# Mutating a minibinder against a DUF2594 family protein

The target was a DUF2594 family protein from Enterobacterales.

Target sequence: MTVEKPEEAMTFGELLELIGEQQRKIDALELAFSSLAFCLDEKANKLMVHNLALESQNENRDPAMKKYLARLAAALEKNAGSGVE

Starting binder sequence: QSIIDLIKELVKLIQLQIELPQILLKVFEKSDDGDKVPIKVFLPFFKDFTESNIPTLKKVKPKNPDDGAEIIKDAIEKLEDLKIELKKALSQ

Predicted complex (target, then binder):
Amino acid sequence: MTVEKPEEAMTFGELLELIGEQQRKIDALELAFSSLAFCLDEKANKLMVHNLALESQNENRDPAMKKYLARLAAALEKNAGSGVE
Amino acid sequence: QSIIDLIKELVKLIQLQIELPQILLKVFEKSDDGDKVPIKVFLPFFKDFTESNIPTLKKVKPKNPDDGAEIIKDAIEKLEDLKIELKKALSQ
Repeated sequence: MTVEKPEEAMTFGELLELIGEQQRKIDALELAFSSLAFCLDEKANKLMVHNLALESQNENRDPAMKKYLARLAAALEKNAGSGVE
Repeated sequence: QSIIDLIKELVKLIQLQIELPQILLKVFEKSDDGDKVPIKVFLPFFKDFTESNIPTLKKVKPKNPDDGAEIIKDAIEKLEDLKIELKKALSQ
């Protein structure tokens, strides 16, 4: 006889696993943004970089997330600047 | 307490997964038709990520409101709104 008592709350270890999954999803999103940047013209790339930079300056945001957004904006700006001239 | 801290961290990471597609949607709205084509190729990817995060958050079932239930509920609502925005952009 199996008595199933469903877990009513997620464990610490289960939450750590979910956090790791989200970090991998963020890495995949970053790769998608970088790949897309090669497909867009200069105007669209500048719009993308501009909006990322604005969000990196949002004081309501966690400092680590601000740093991430700033790093992404800088990486995409380098690609846009080196693509055509 | 440490559980609530992890729930807060989880929601922060999901908030980034909401904000990055929202930035792309702003670019999509302002782009000429030529640039909209490659953006539309990537929109299903972002939509799938957004849709997958809803059941992920629903699996987090804290027993008490003080264990982060409100912030999870708010994040799910934002994900549902983003899903609608992505579907709308895909239909253009």

All structures and changes in binding described here came from computation, and none was measured.

## 1. I3->S and I23->V

Both mutations lay in the binder's first helix, where I3 rested on target F12 and L15, and I23 on target N51, L52 and E55. Predicted binding was essentially unchanged, so the starting design remained the template. S3 only grazed L15, while V23 kept N51 and L52. The lost contacts apparently contributed little.

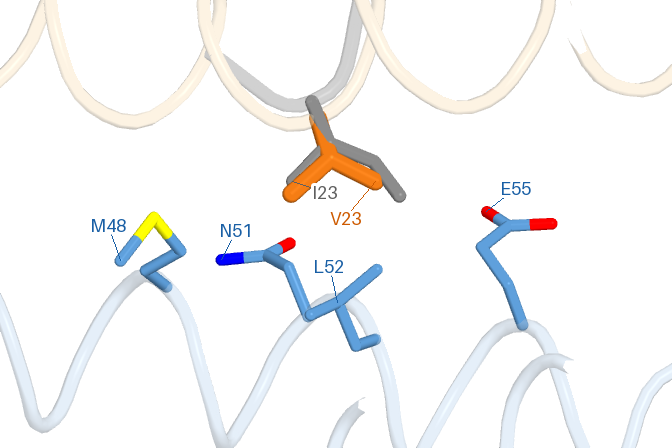
I23->V beside target M48, N51, L52 and E55, with the old side chain gray, the new one orange and target residues blue. In every panel, a dashed line is a polar contact in that particular model; some don't hold up in repeat predictions, and the text doesn't count them.

## 2. L10->V and N53->Q

L10, in helix 1, lay against target L18, I19 and Q22, and N53, in helix 2, hydrogen-bonded to target K25. The calculation had no preference between mutant and template. V10 gave up Q22 but kept the hydrophobic partners, and the longer Q53 hydrogen-bonded to both Q22 and K25. Each retained its predecessor's chemistry, which may explain the tolerance.

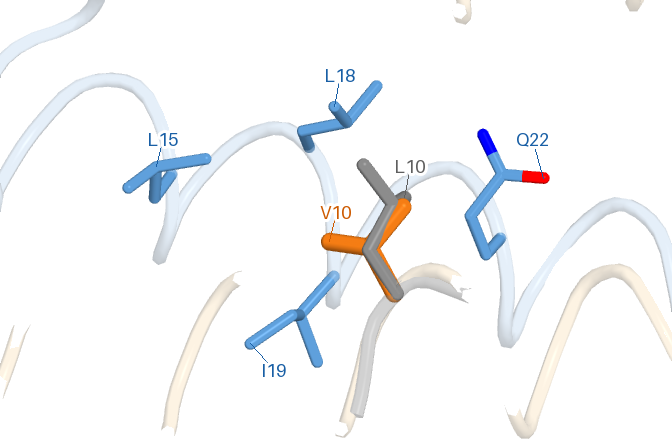
L10->V with target L15, L18, I19 and Q22.

## 3. I23->F, P38->G and V60->I

I23 contacted target N51, L52 and E55, while in helix 2, P38 met target C39 and V60 met target L15. This mutant was strongly disfavored by the calculation. F23 lost N51, G38 left C39, and I60 added target M10. The ring may have fitted poorly, or glycine may have loosened the start of helix 2; the effects could not be separated.

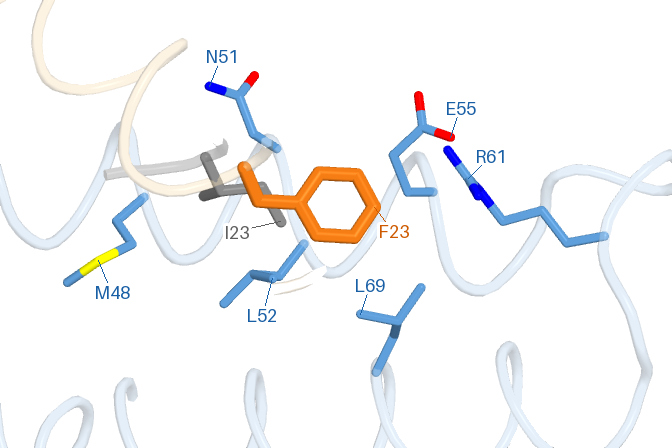
I23->F among target M48, N51, L52, E55, R61 and L69.

## 4. L6->A

L6, early in helix 1, sat in a hydrophobic patch formed by target F12, L15, L16 and I19. Trimming it was predicted to leave binding much the same. A6 still touched F12 and L15, so the reach to L16 and I19 seemed dispensable, despite how well engaged the leucine had looked.

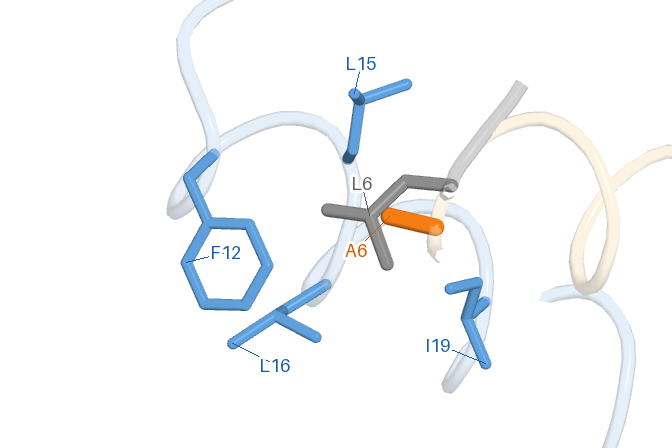
L6->A with target F12, L15, L16 and I19.

## 5. L13->V, Q17->M and K61->R

In helix 1, L13 touched target I19, Q22 and I26, and Q17 hydrogen-bonded to Q22 while lying along target K25, I26 and L29. Loop residue K61 only brushed target E8 and A9. The combination was predicted to impair binding. V13 traded I19 for Q23, and R61 of the binder stayed peripheral. M17 kept the packing but lacked an amide, making the lost hydrogen bond one plausible cause.

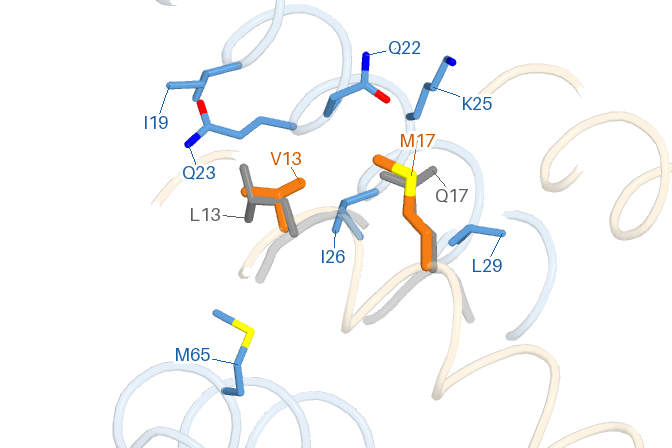
Q17->M and L13->V near target I19, Q22, Q23, K25, I26 and L29.

## 6. I3->L and D32->K

I3 leaned on target F12 and L15, and D32, in the loop after helix 1, formed a salt bridge with target K43. The calculation was indifferent to this pair. L3 kept the same partners, whereas K32 found no lasting contact. The salt bridge was probably worth little, as is common for exposed charge pairs.

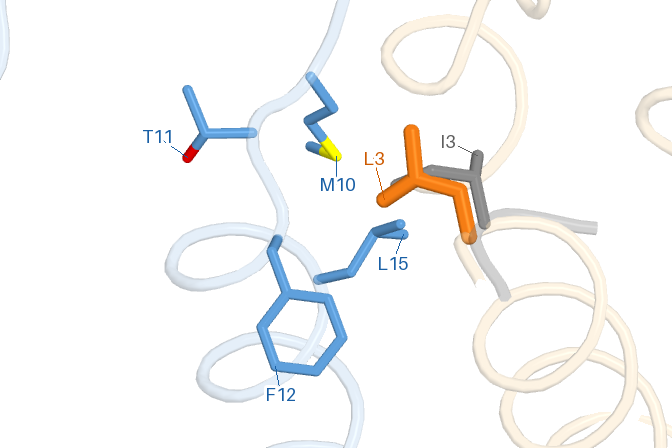
I3->L beside target M10, T11, F12 and L15.

## 7. D35->N and K47->L

D35, at the start of helix 2, touched target L40 and A44 and hydrogen-bonded to the backbone of target D41, whose negative charge lay close to its own. K47, further along, had no stable target contact. The mutant was favored by the calculation and became the template.

N35 kept the backbone bond and added another hydrogen bond to D41, while L47 of the binder stayed clear of the target. Replacing repulsion with a hydrogen bond was the likeliest explanation, although neither mutation was tested alone.

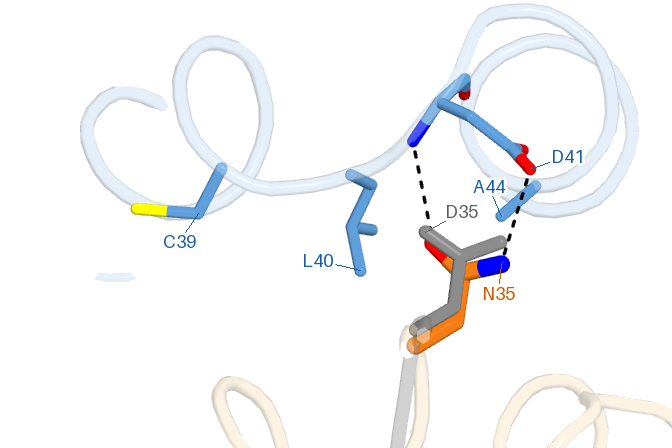
D35->N with target C39, L40, D41 and A44.

## 8. L13->F and L20->F

These helix 1 leucines met the middle of the target site, L13 at I19, Q22 and I26, and L20 at L29 and F33. The two phenylalanines were predicted to impair binding. F13 lost I26 but reached Q23 and Y68, and F20 added L52, Y68, L69 and L72. Binder L24, however, lost target M48, suggesting that the extra bulk disturbed the helix's seating.

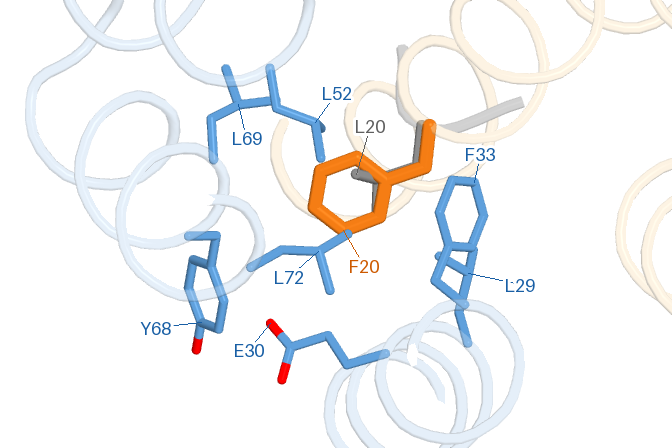
L20->F among target L29, E30, F33, L52, Y68, L69 and L72.

## 9. F46->Y, F49->R and K63->M

On helix 2, F46 covered target L29 and A32, and F49 covered target K25, A28 and L29. Loop residue K63 had no regular partner. The calculation disfavored this mutant. Y46 swapped A32 for F33, and M63 touched target A9. R49 hydrogen-bonded to the K25 backbone but abandoned A28 and L29. Losing that nonpolar cover and placing a positive charge beside a lysine could both have hurt.

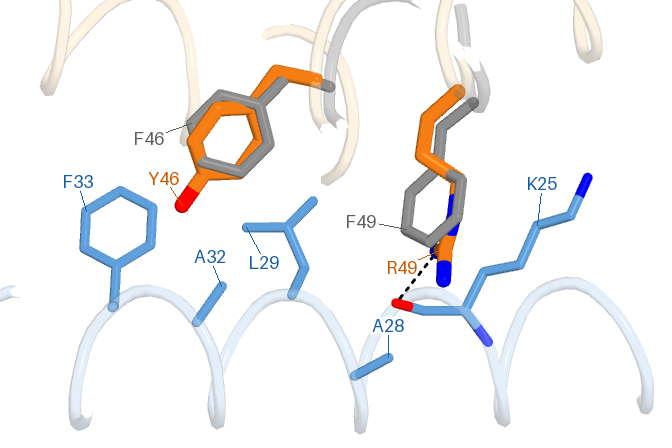
F49->R and F46->Y with target K25, A28, L29, A32 and F33.

## 10. S2->Y and L10->K

S2, at the binder's N-terminus, touched target F12, and L10 contacted target L18, I19 and Q22. These mutations were predicted to impair binding severely. Y2 stayed on F12, but K10 retained only L18, and binder I7 and E9 lost target L15 and I19, respectively. A charge in this hydrophobic patch was the more likely culprit.

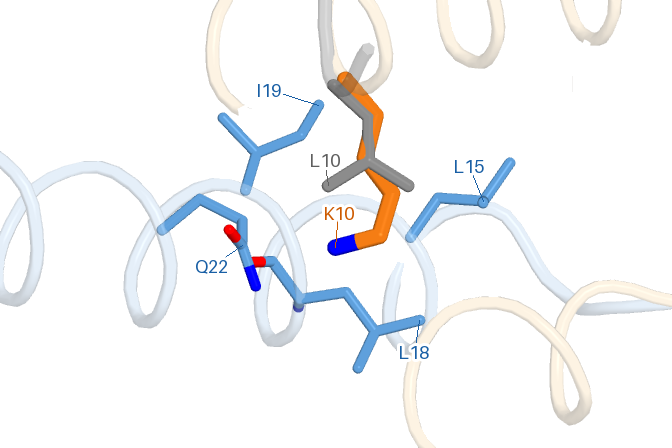
L10->K beside target L15, L18, I19 and Q22.

## 11. L20->M

L20, midway along helix 1, nestled against target L29 and F33. Methionine was disfavored by the calculation. M20 had the same partners, so the contacts did not explain the loss. Perhaps leucine's branched shape fitted better, or the more flexible methionine cost more to hold in place.

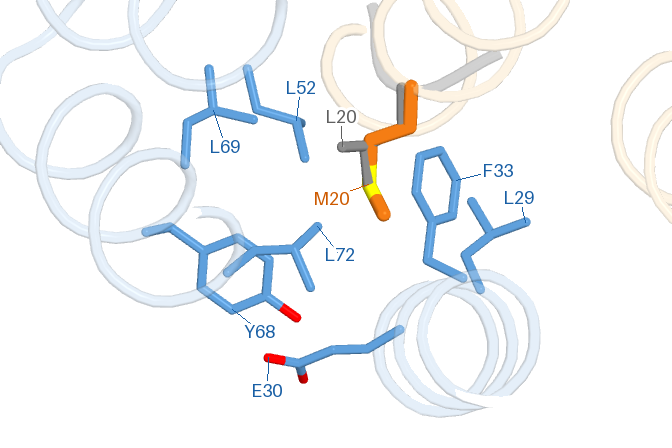
L20->M among target L29, E30, F33, L52, Y68, L69 and L72.

## 12. L6->I, L16->F and I23->Y

Along helix 1, L6 touched target F12, L15, L16 and I19; binder L16 touched target I26, M65 and Y68; and I23 touched target N51, L52 and E55. The mutant was heavily disfavored by the calculation. I6 kept its partners and F16 added L69, but Y23 held only L52, and binder L20 lost target L29. Crowding by the rings seemed likely. As in mutant 3, an aromatic at 23 accompanied a large predicted loss, though again among other mutations.

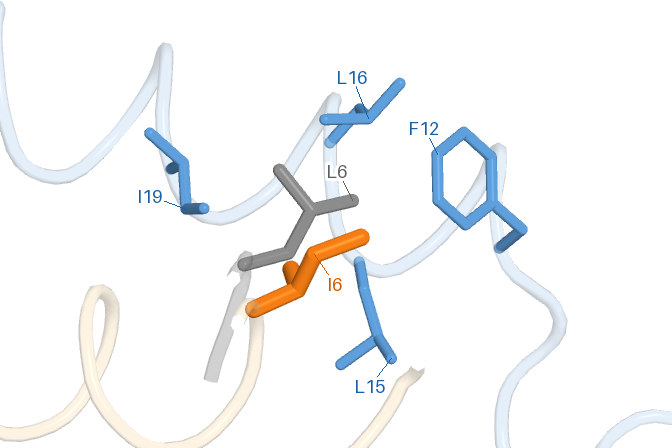
L6->I with target F12, L15, L16 and I19.

## 13. L10->I, F45->L and D48->S

L10 lay on target L18, I19 and Q22, whereas F45 and D48, in helix 2, had no persistent target contact in this template. Together the mutations were predicted to improve binding, and all were carried forward.

I10 exchanged Q22 for L15, giving it wholly hydrophobic partners. L45 skimmed target A28, and S48 stayed off the target. A better fit at position 10 was plausible, but indirect effects from helix 2 could also have contributed.

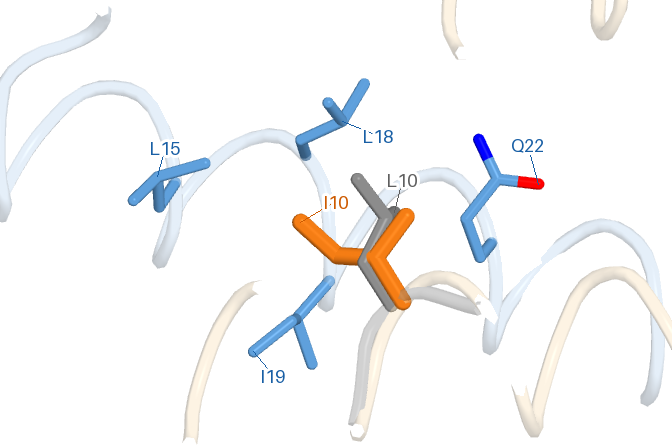
L10->I with target L15, L18, I19 and Q22.

## 14. L24->S and K30->L

Late in helix 1, L24 contacted target F33, L36 and M48, and K30 contacted target L47. The calculation found little difference, and the template was retained. S24 kept only a glancing contact with F33, while L30 stayed on L47. Either L24's packing mattered little, or the more hydrophobic L30 compensated.

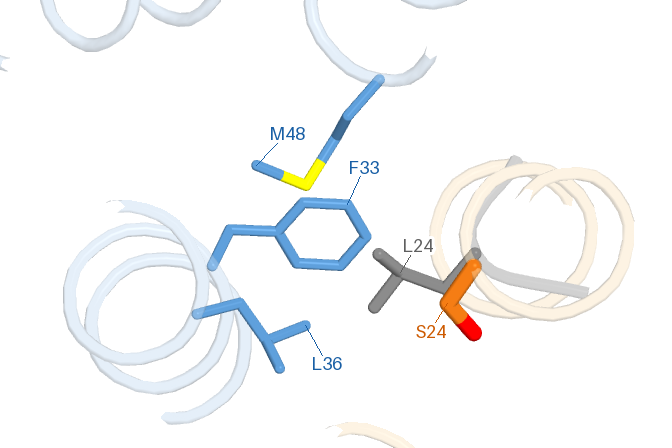
L24->S near target F33, L36 and M48.

## 15. E19->V

E19, in helix 1, lay against target R61 and formed a salt bridge with it. Valine was favored by the calculation, and this mutant became the template.

V19 gave up R61 and settled against target E55 and M65. With only one mutation, the gain belonged to this position. Nonpolar packing apparently outweighed the salt bridge, and removing an acid that had sat near E55 in the starting model may also have helped.

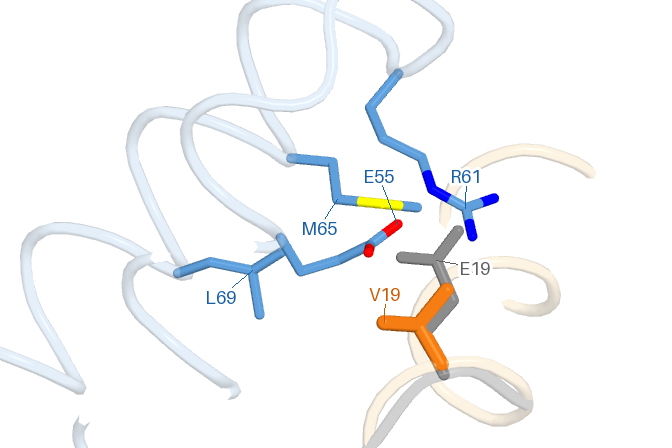
E19->V among target E55, R61, M65 and L69.

## 16. E9->K and F46->V

E9, in helix 1, touched target I19, and F46, in helix 2, covered target L29 and A32. Predicted binding hardly moved, and the template stayed. K9 still met I19, presumably through its aliphatic stem. V46 scarcely reached L29, and binder L24 lost its target contacts, so neither the ring at 46 nor that packing appeared essential.

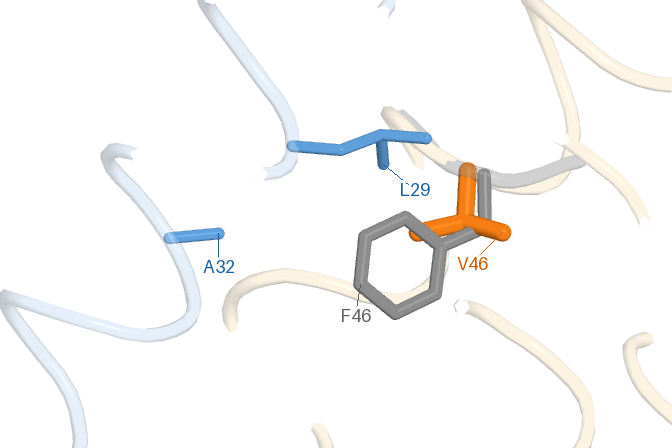
F46->V with target L29 and A32.

## 17. Q15->L and L20->F

In helix 1, Q15 only grazed target M65, while L20 sat on target L29 and F33. The pair was predicted to impair binding. The new L15 merely brushed target R61. F20 spread to target E30, Y68 and L72, while binder V19 shifted from M65 to L69. As in mutant 8, the ring's wider reach may have come at the expense of its neighbors' fit.

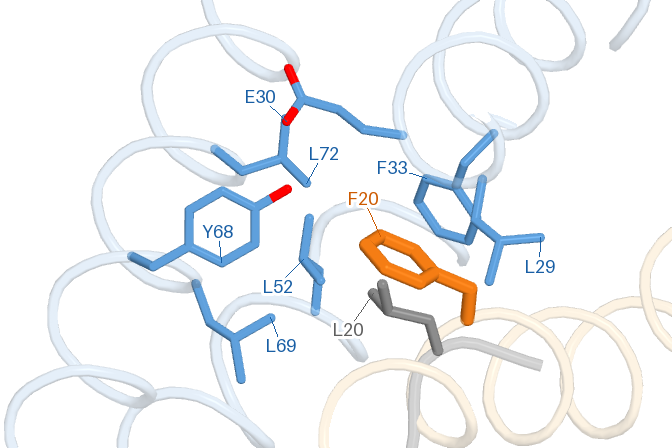
L20->F with target L29, E30, F33, L52, Y68, L69 and L72.

## 18. Q1->S and L6->A

The N-terminal Q1 touched target F12, and L6 contacted target F12, L15, L16 and I19. The calculation scored the mutant about level with the template, which was kept. S1 had no lasting contact, and A6 again retained F12 and L15. This supported the idea that the binder's tip needed little bulk.

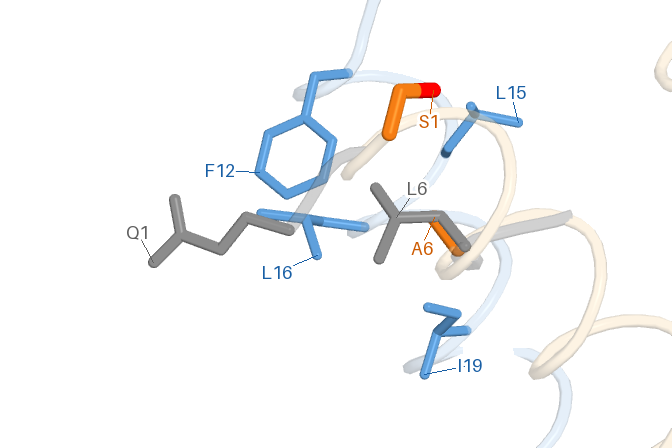
L6->A and Q1->S near target F12, L15, L16 and I19.

## 19. Q17->E and I39->D

Q17 hydrogen-bonded to target Q22 and lay along K25, I26 and L29, while I39, in helix 2, rested on target L36 and L40. The two acids were disfavored by the calculation. E17 kept its packing but lost the hydrogen bond. D39 disengaged from the leucines, and binder N35 lost its hydrogen bonds to target D41. A carboxylate probably suited the hydrophobic site at 39 poorly, though either mutation could have contributed.

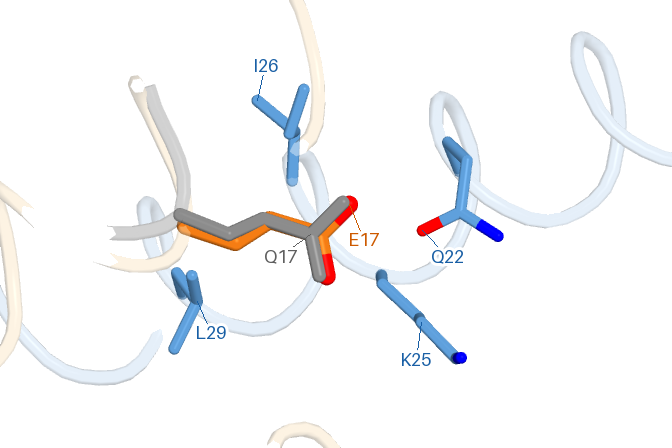
Q17->E with target Q22, K25, I26 and L29.

## The final design and what the target wants

The best design was mutant 15, carrying L10->I, E19->V, D35->N, F45->L, K47->L and D48->S. It was strongly favored over the starting binder by the calculation, and its interface was modelled with confidence.

Final binder sequence: QSIIDLIKEIVKLIQLQIVLPQILLKVFEKSDDGNKVPIKVFLPLFLSFTESNIPTLKKVKPKNPDDGAEIIKDAIEKLEDLKIELKKALSQ

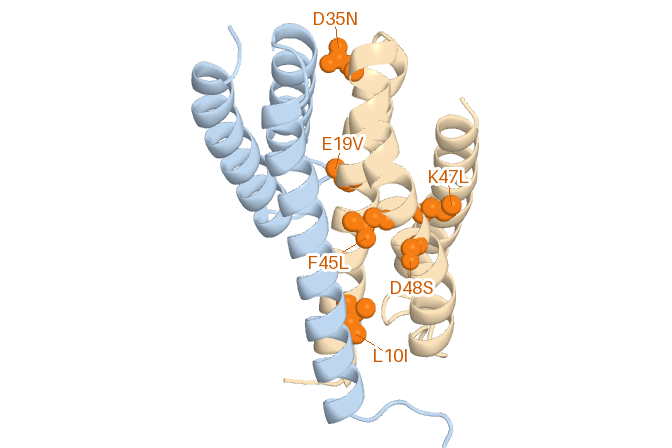
The final complex, with the target pale blue, the binder pale orange and side chains that differ from the start as orange spheres.

The predictions favored a row of aliphatic side chains on binder helix 1: isoleucine at 10 against target L15, L18 and I19, leucines at 13, 16 and 20 along the surface from target I19 to F33, valine at 19 against target E55 and M65, and isoleucine or valine at 23 against target L52. Only the preferences for valine over glutamate at 19 and leucine over methionine at 20 were shown in isolation.

On helix 2, the favored designs kept hydrophobic I39 on target L36 and L40, and F49 on target A28 and L29. Binder F42 also lay in the interface but was never varied. Neutral amides appeared to suit the polar sites, with binder Q17 bonding to target Q22 and binder N35 to target D41. Binder positions 1, 3, 6, 24 and 46 tolerated smaller residues.

The predictions argued against charges at binder positions 10, 39 and 49, an acid beside target D41, and aromatic rings at binder positions 13, 16, 20 and 23, although these were all judged in combination with other mutations. Overall, they favored compact hydrophobic side chains that fitted the surface over larger ones that touched more of it.